Changing a helical minibinder one residue at a time

The surface this binder covers is a stretch of helices and loops, with greasy side chains toward the middle and charged ones around them. It belongs to an HTH gntR-type domain-containing protein from Magnetospirillum. The binder is a 63-residue miniprotein that lays two helices across it.

Target sequence: MPSNPSAVGCAKVTMAERVWQQLAVEIVSGNVAGGRRLDEVEQAQRLGVSRTPLRESLRQLAALGLVENRPHRGVVVADGVGAGLFEVLAELEAACARSAAEKLAPDQAEVLRRLPADAMTILPWLREASGNAVLRGLLNTLWYPLVKDCQAQTAECQALIQSLRDSVAAGDANKAADAALAYVRRCRQLFLG

Starting binder: GKINLSPERLKKTLKILKDVYKVLKAFLKQLEKEGKPRYKERIKIIKRALKETKELIDEMEAQ

Computed backbone of the complex, before any changes:
């Protein structure tokens, strides 16, 4: 369900995808606290949807660990979801950066050096260039609930993305992984405090 | 400095750049549609990234 955030030009987002997107953002941001029960009837009414797309969305959230299905207690928002999400994202971005640094051809490295040192440009580039569809899919899925509100715009974050870009372009897998980790950890600090 | 790629690598690299460009453009459209004040600086950054990425694509296609 967490699909390509835009099916460029043609695809429509299903009702279940819209519900998933909104709940994921609310849960990860802390607007719906860990331990809070999610009543199906209340949430369906609040979100203006029937129970079918809501249940599908809740199953998908549970598969990612954002909520828990508890017998006889219903659906409960998981504790520490934001922190847990950032921990996984840090490791996946580091792996992506390392792989890109190991695989990038020298002439493609020159193209990379000329790209803007912006997270919304560099990170998708690395995911596409990695040639690893599973890694790309996981990163796109897990970043989705954060991408609108987490994107760090500080000089430090820009410097970390520049270090990441340059390290990958230089083929320095260790520095690339370290820069990716540092960037995601800084995003966590800015997002969670 | 000129980017000097073999024809096959040029095609692959252009595809990656164009895919990134499409993702950025779609994300920009979504943020503009929602129009929240907190997106203002981010929209500015994405617009600059789109411009610079497009210029690079055009330069590579001119080779």

Every structure and every effect on binding described here is predicted by computer, not measured. Each mutant carries one change to the binder and is compared with the parent sequence, meaning the best design up to that point.

1. Is binding stronger or weaker with p.Phe27Thr? Prediction: weaker. In the binder's first helix, Phe27 rests against the target's Met120, Val147 and Lys148. With threonine there, the complex cannot be modelled with confidence. A small polar side chain probably cannot cover the greasy patch that the ring does.

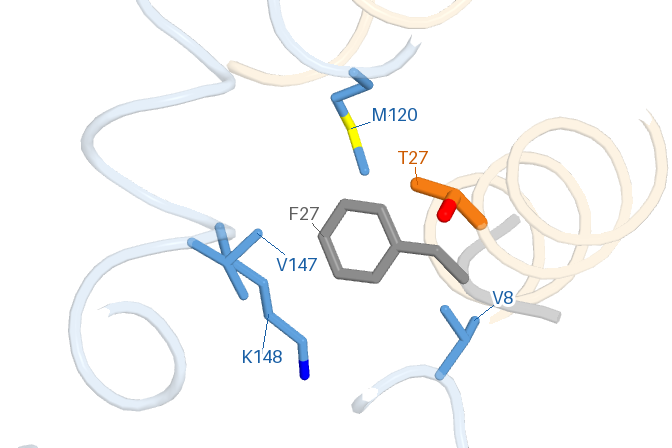
The p.Phe27Thr change beside target Val8, Met120, Val147 and Lys148, with the old side chain gray, the new one orange and target residues blue. Dashes in these pictures mark polar contacts in a single prediction; the description keeps to bonds found in a majority of the models.

2. Is p.Glu59Lys likely to hurt the interaction? Prediction: yes, badly. Glu59, late in the second helix, forms a salt bridge with the target's Arg114, and the mutant has no reliable placement on the target. The likely cause is that lysine turns an attraction into a repulsion between positive charges.

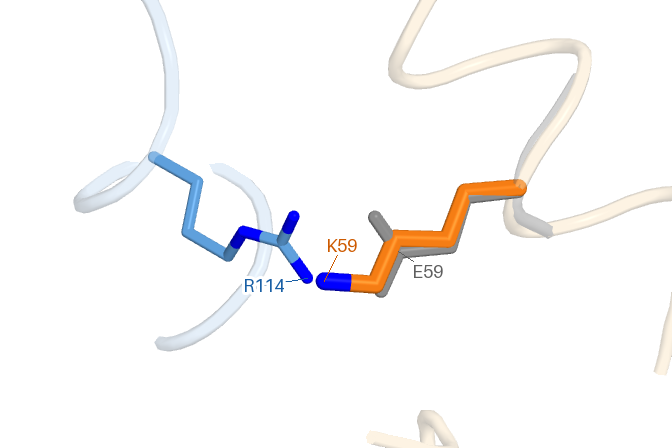
The p.Glu59Lys change near target Arg114, with the mutant laid onto the parent's pose.

3. Would p.Gln30Arg loosen the binder's grip? Prediction: yes, it would. Gln30, in the first helix, lies against the target's Lys148. With arginine, the binding arrangement becomes uncertain, perhaps because a positive charge is unwelcome so close to a lysine.

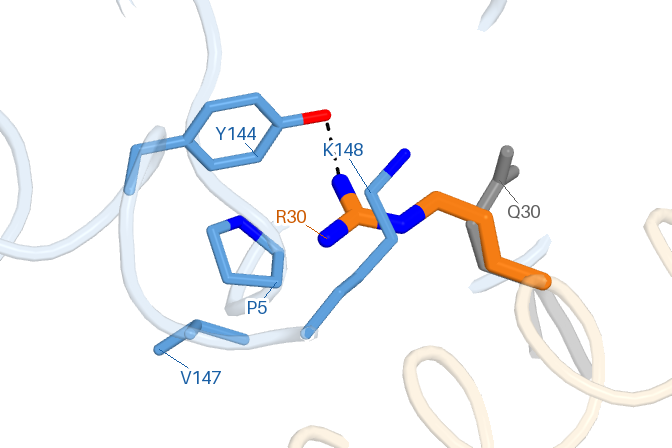
The p.Gln30Arg change with target Pro5, Tyr144, Val147 and Lys148.

4. If the parent sequence acquires p.Gly1Glu, which way does binding move? Prediction: probably nowhere. Gly1, at the tip of the opening loop, makes a backbone hydrogen bond to the target's Arg114, whereas glutamate only grazes that residue. The bond therefore looks dispensable, and with nothing gained, glycine stays.

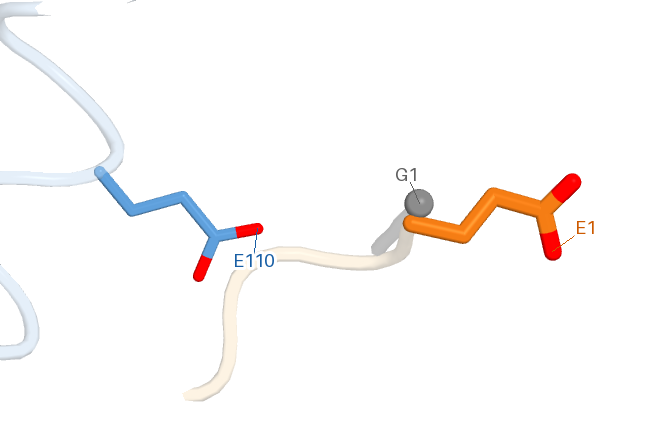
The p.Gly1Glu change near target Glu110.

5. Which word suits binding with p.Arg42Met, stronger or weaker? Prediction: much weaker. From the second helix, Arg42 hydrogen-bonds to the backbone of the target's Val147 and Lys148 and to Gln151, while leaning on Lys148, Gln151 and Gln153. The mutant yields no trustworthy complex. Methionine is long and flexible too, but its side chain donates no hydrogen bonds, which is probably what this site needs.

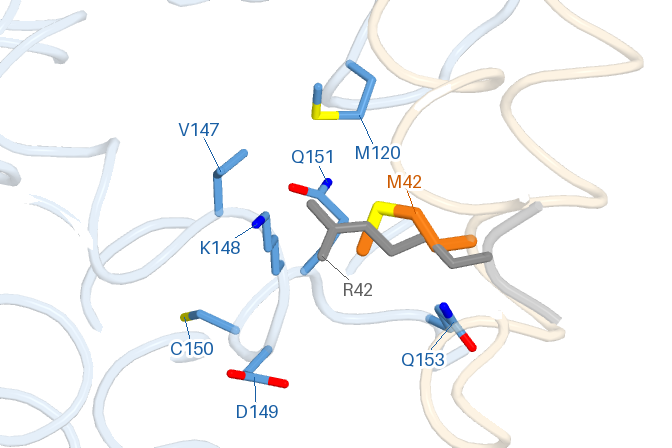
The p.Arg42Met change, laid onto the parent's pose, among target Met120 and Val147 to Gln151, plus Gln153.

6. Should we expect p.Glu34Gln to harm the interaction? Prediction: yes, it likely does. Glu34, at the end of the first helix, forms a salt bridge with the target's Lys148. Glutamine leaves the binder's position in doubt. Since it has nearly the same shape as glutamate, the missing negative charge is the natural suspect.

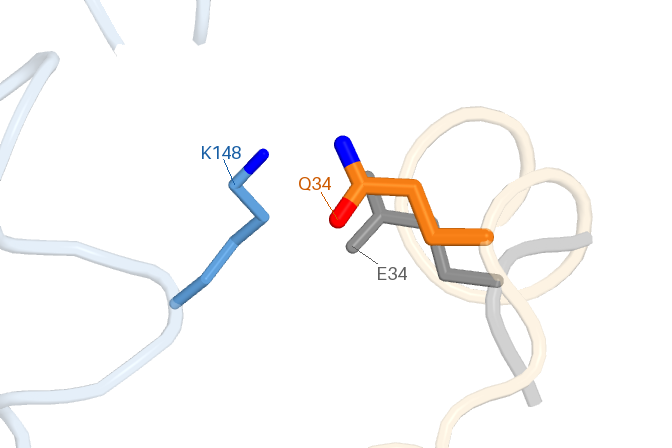
The p.Glu34Gln change beside target Lys148.

7. Would p.Glu52Leu cost the binder some of its hold? Prediction: yes, a great deal. Glu52, in the second helix, sits against the target's Pro116. Leucine might seem a good partner for a proline ring, yet no convincing bound structure emerges. That contact alone does not explain the loss.

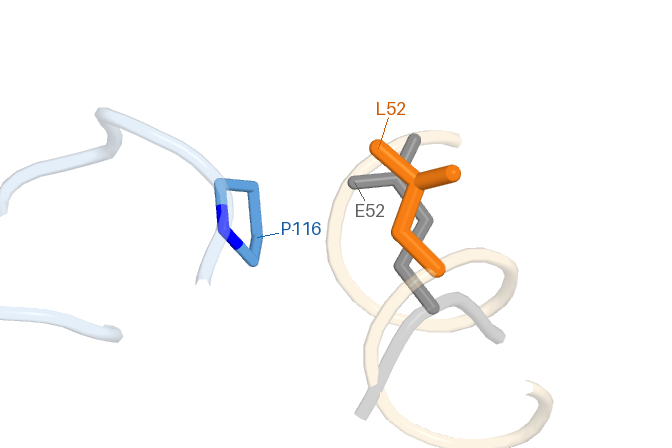
The p.Glu52Leu change next to target Pro116.

8. Suppose the parent sequence gains p.Arg42Glu: where does binding go? Prediction: sharply downward. The model cannot settle on a dependable arrangement in place of the one where Arg42 bonds to the target's Val147, Lys148 and Gln151. Glutamate reverses the charge and, like methionine, cannot donate hydrogen bonds to backbone oxygens. Both results suggest that arginine's tip is what matters.

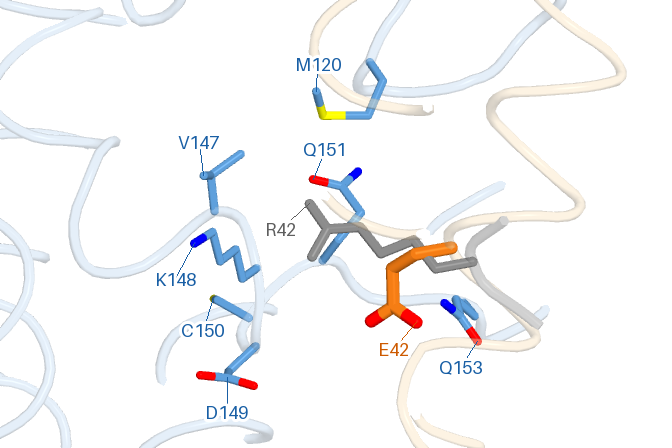
The p.Arg42Glu change, laid onto the parent's pose, among target Met120 and Val147 to Gln151, plus Gln153.

9. Stronger or weaker: how does the p.Thr53Val mutant bind? Prediction: much stronger. Before and after, this second-helix position only brushes the target's Leu115, Pro116 and Thr121. Elsewhere, binder Glu34 now also nestles against target Lys148, while binder Leu17 loses touch with target Leu115. These shifts hardly explain so large a gain. Valine swaps a hydroxyl for a methyl group, which may suit the largely nonpolar surroundings or steady the binder's fold. The change joins the parent sequence.

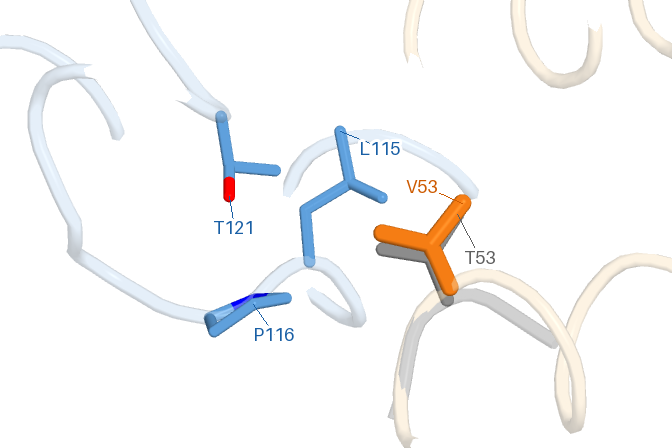
The p.Thr53Val change with target Leu115, Pro116 and Thr121.

10. Is p.Leu5Met likely to damage the interaction? Prediction: no, it should help. In the opening loop, Leu5 touches the target's Asp107, and methionine reaches Gln108 as well. Binder Arg9 picks up target Ala105 and binder Leu17 regains target Leu115, though binder Ile3 lets go of target Arg114. The longer, unbranched side chain plausibly fits this edge better. The parent sequence now carries both Met5 and Val53.

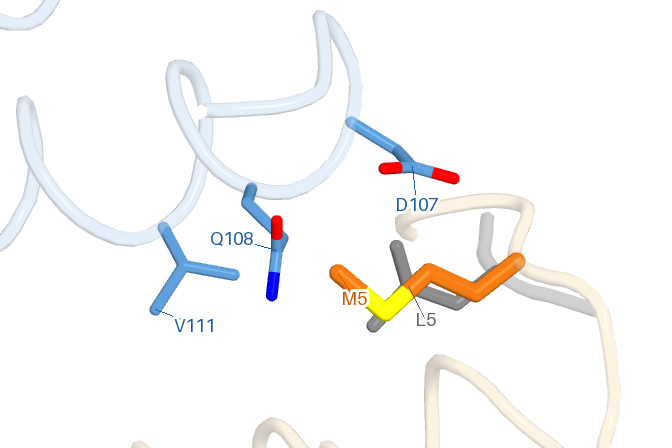
The p.Leu5Met change with target Asp107, Gln108 and Val111.

11. Would p.Glu52Ala weaken the grip? Prediction: yes, severely. Alanine still touches the target's Pro116, as glutamate does. Farther off, binder Arg42 loses its hydrogen bond to the backbone of target Val147, and binder Leu17 parts from target Leu115. With leucine also faring poorly here, the position seems to need more than a nonpolar contact.

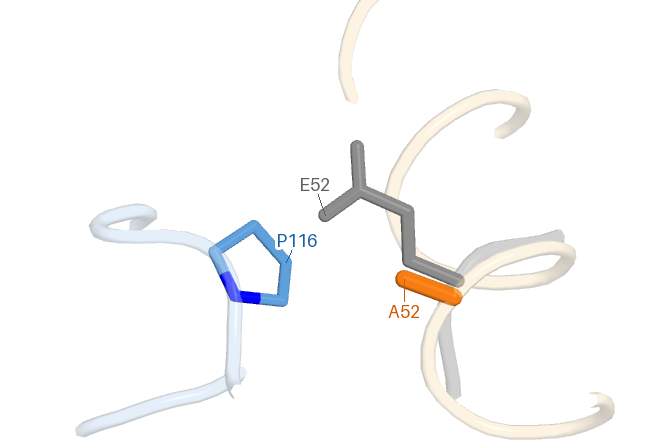
The p.Glu52Ala change next to target Pro116.

12. With p.Phe27Glu added to the parent sequence, which direction does binding take? Prediction: downward, most likely. In this parent, Phe27 contacts the target's Val8, Met120, Val147 and Lys148, whereas glutamate merely skims Ser6 and Val147. Binder Ala26 also leaves target Gly9, and new contacts from binder Arg42 to target Met120 and Lys148 do not make up the difference. As with threonine, a polar group seems a poor substitute for the ring.

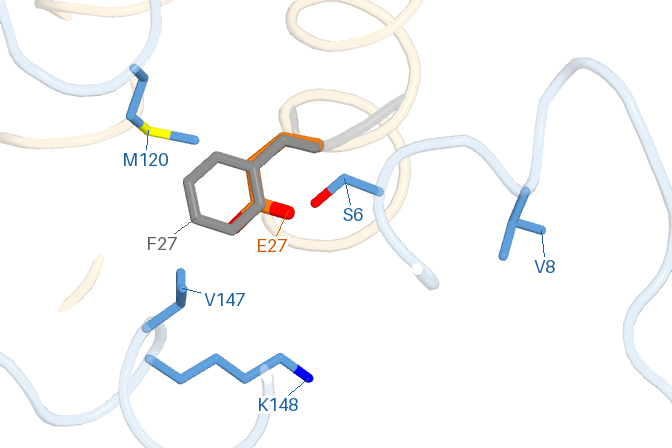
The p.Phe27Glu change with target Ser6, Val8, Met120, Val147 and Lys148.

13. Does p.Arg9Gln make binding stronger or weaker? Prediction: far weaker. Early in the first helix, Arg9 lies along the target's Ala105, Asp107 and Gln108 and forms a salt bridge with Asp107. Glutamine scarcely reaches any of them, and binder Leu17 slips off target Leu115. Losing both length and positive charge probably accounts for the drop.

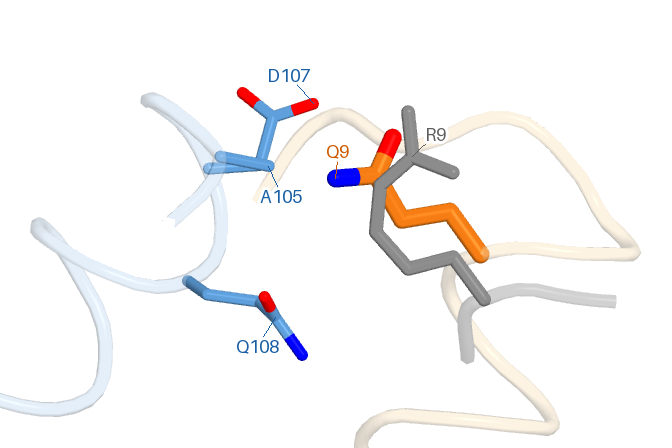
The p.Arg9Gln change with target Ala105, Asp107 and Gln108.

14. Is the interaction likely to suffer from p.Glu52Asn? Prediction: yes, it likely does. Asparagine keeps the contact with the target's Pro116. Binder Ile16 and Asp19 gain contacts with target Ala129 and Glu128 respectively, while binder Ala26 loses target Gly9. The penalty is milder than with leucine or alanine, hinting that polarity helps, although the contacts do not show why glutamate does best.

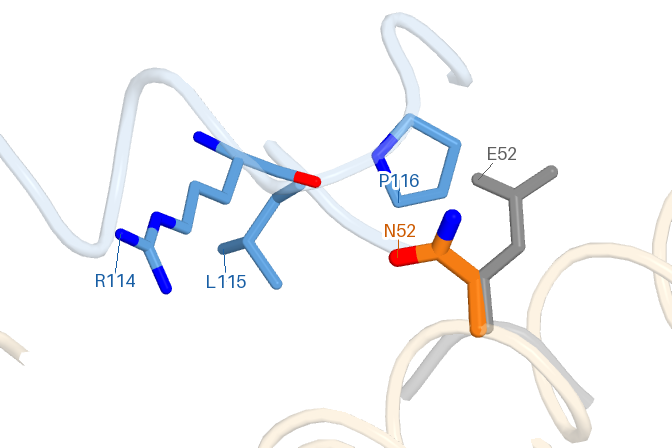
The p.Glu52Asn change with target Arg114, Leu115 and Pro116.

15. Would p.Leu17Phe hurt the binder's hold on the target? Prediction: yes, greatly. Leu17, in the first helix, fits against the target's Val111, Leu115 and Trp125, and phenylalanine touches the same residues. Its neighbors lose out, however: binder Thr13, Ile16 and Val20 separate from target Val111, Glu128 and Thr121 respectively. The larger ring seems to prop the helix away from the surface.

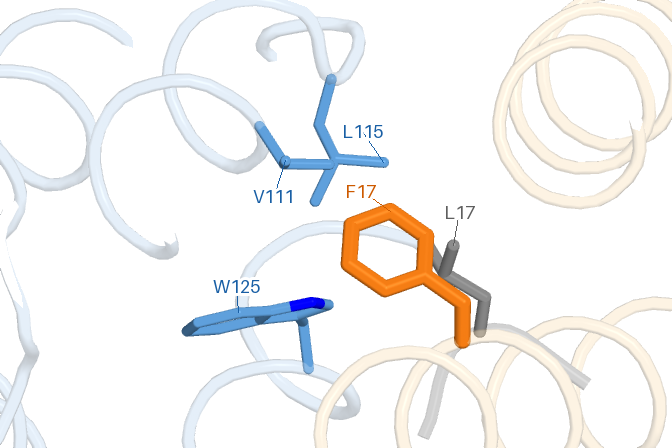
The p.Leu17Phe change with target Val111, Leu115 and Trp125.

The best design overall combines p.Thr53Val and p.Leu5Met. It is predicted to bind much more strongly than the starting binder, and its interface is modelled with confidence.

Final binder: GKINMSPERLKKTLKILKDVYKVLKAFLKQLEKEGKPRYKERIKIIKRALKEVKELIDEMEAQ

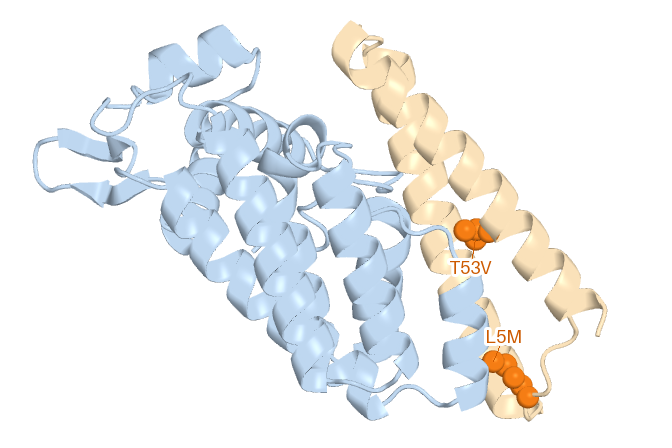
The whole final complex, with the target pale blue, the binder pale orange and the side chains that differ from the start shown as orange spheres.

So what does this target want? In the greasy middle, the predictions favor nonpolar side chains of a fitting size: leucine at binder position 17, against the target's Val111, Leu115 and Trp125, and phenylalanine at 27, against its Met120 and Val147. They also prefer valine to threonine at 53 and methionine to leucine at 5. Binder Ile16, Val20 and Leu24 contribute contacts too, but remain untested.

Around that middle, the predictions favor matched charges and hydrogen bonds. Binder Arg9 pairs with target Asp107, binder Glu34 with target Lys148, and binder Glu59 with target Arg114. Binder Arg42 supplies hydrogen bonds to the target's Val147, Lys148 and Gln151. Glutamate is the best residue tried at 52, for reasons that remain unclear, while position 1 looks tolerant.

The changes the predictions warn against are removing those charges or hydrogen-bond donors, bringing a positive side chain up to the target's Arg114 or Lys148, making binder position 27 polar or position 52 nonpolar, and crowding position 17 with an aromatic ring.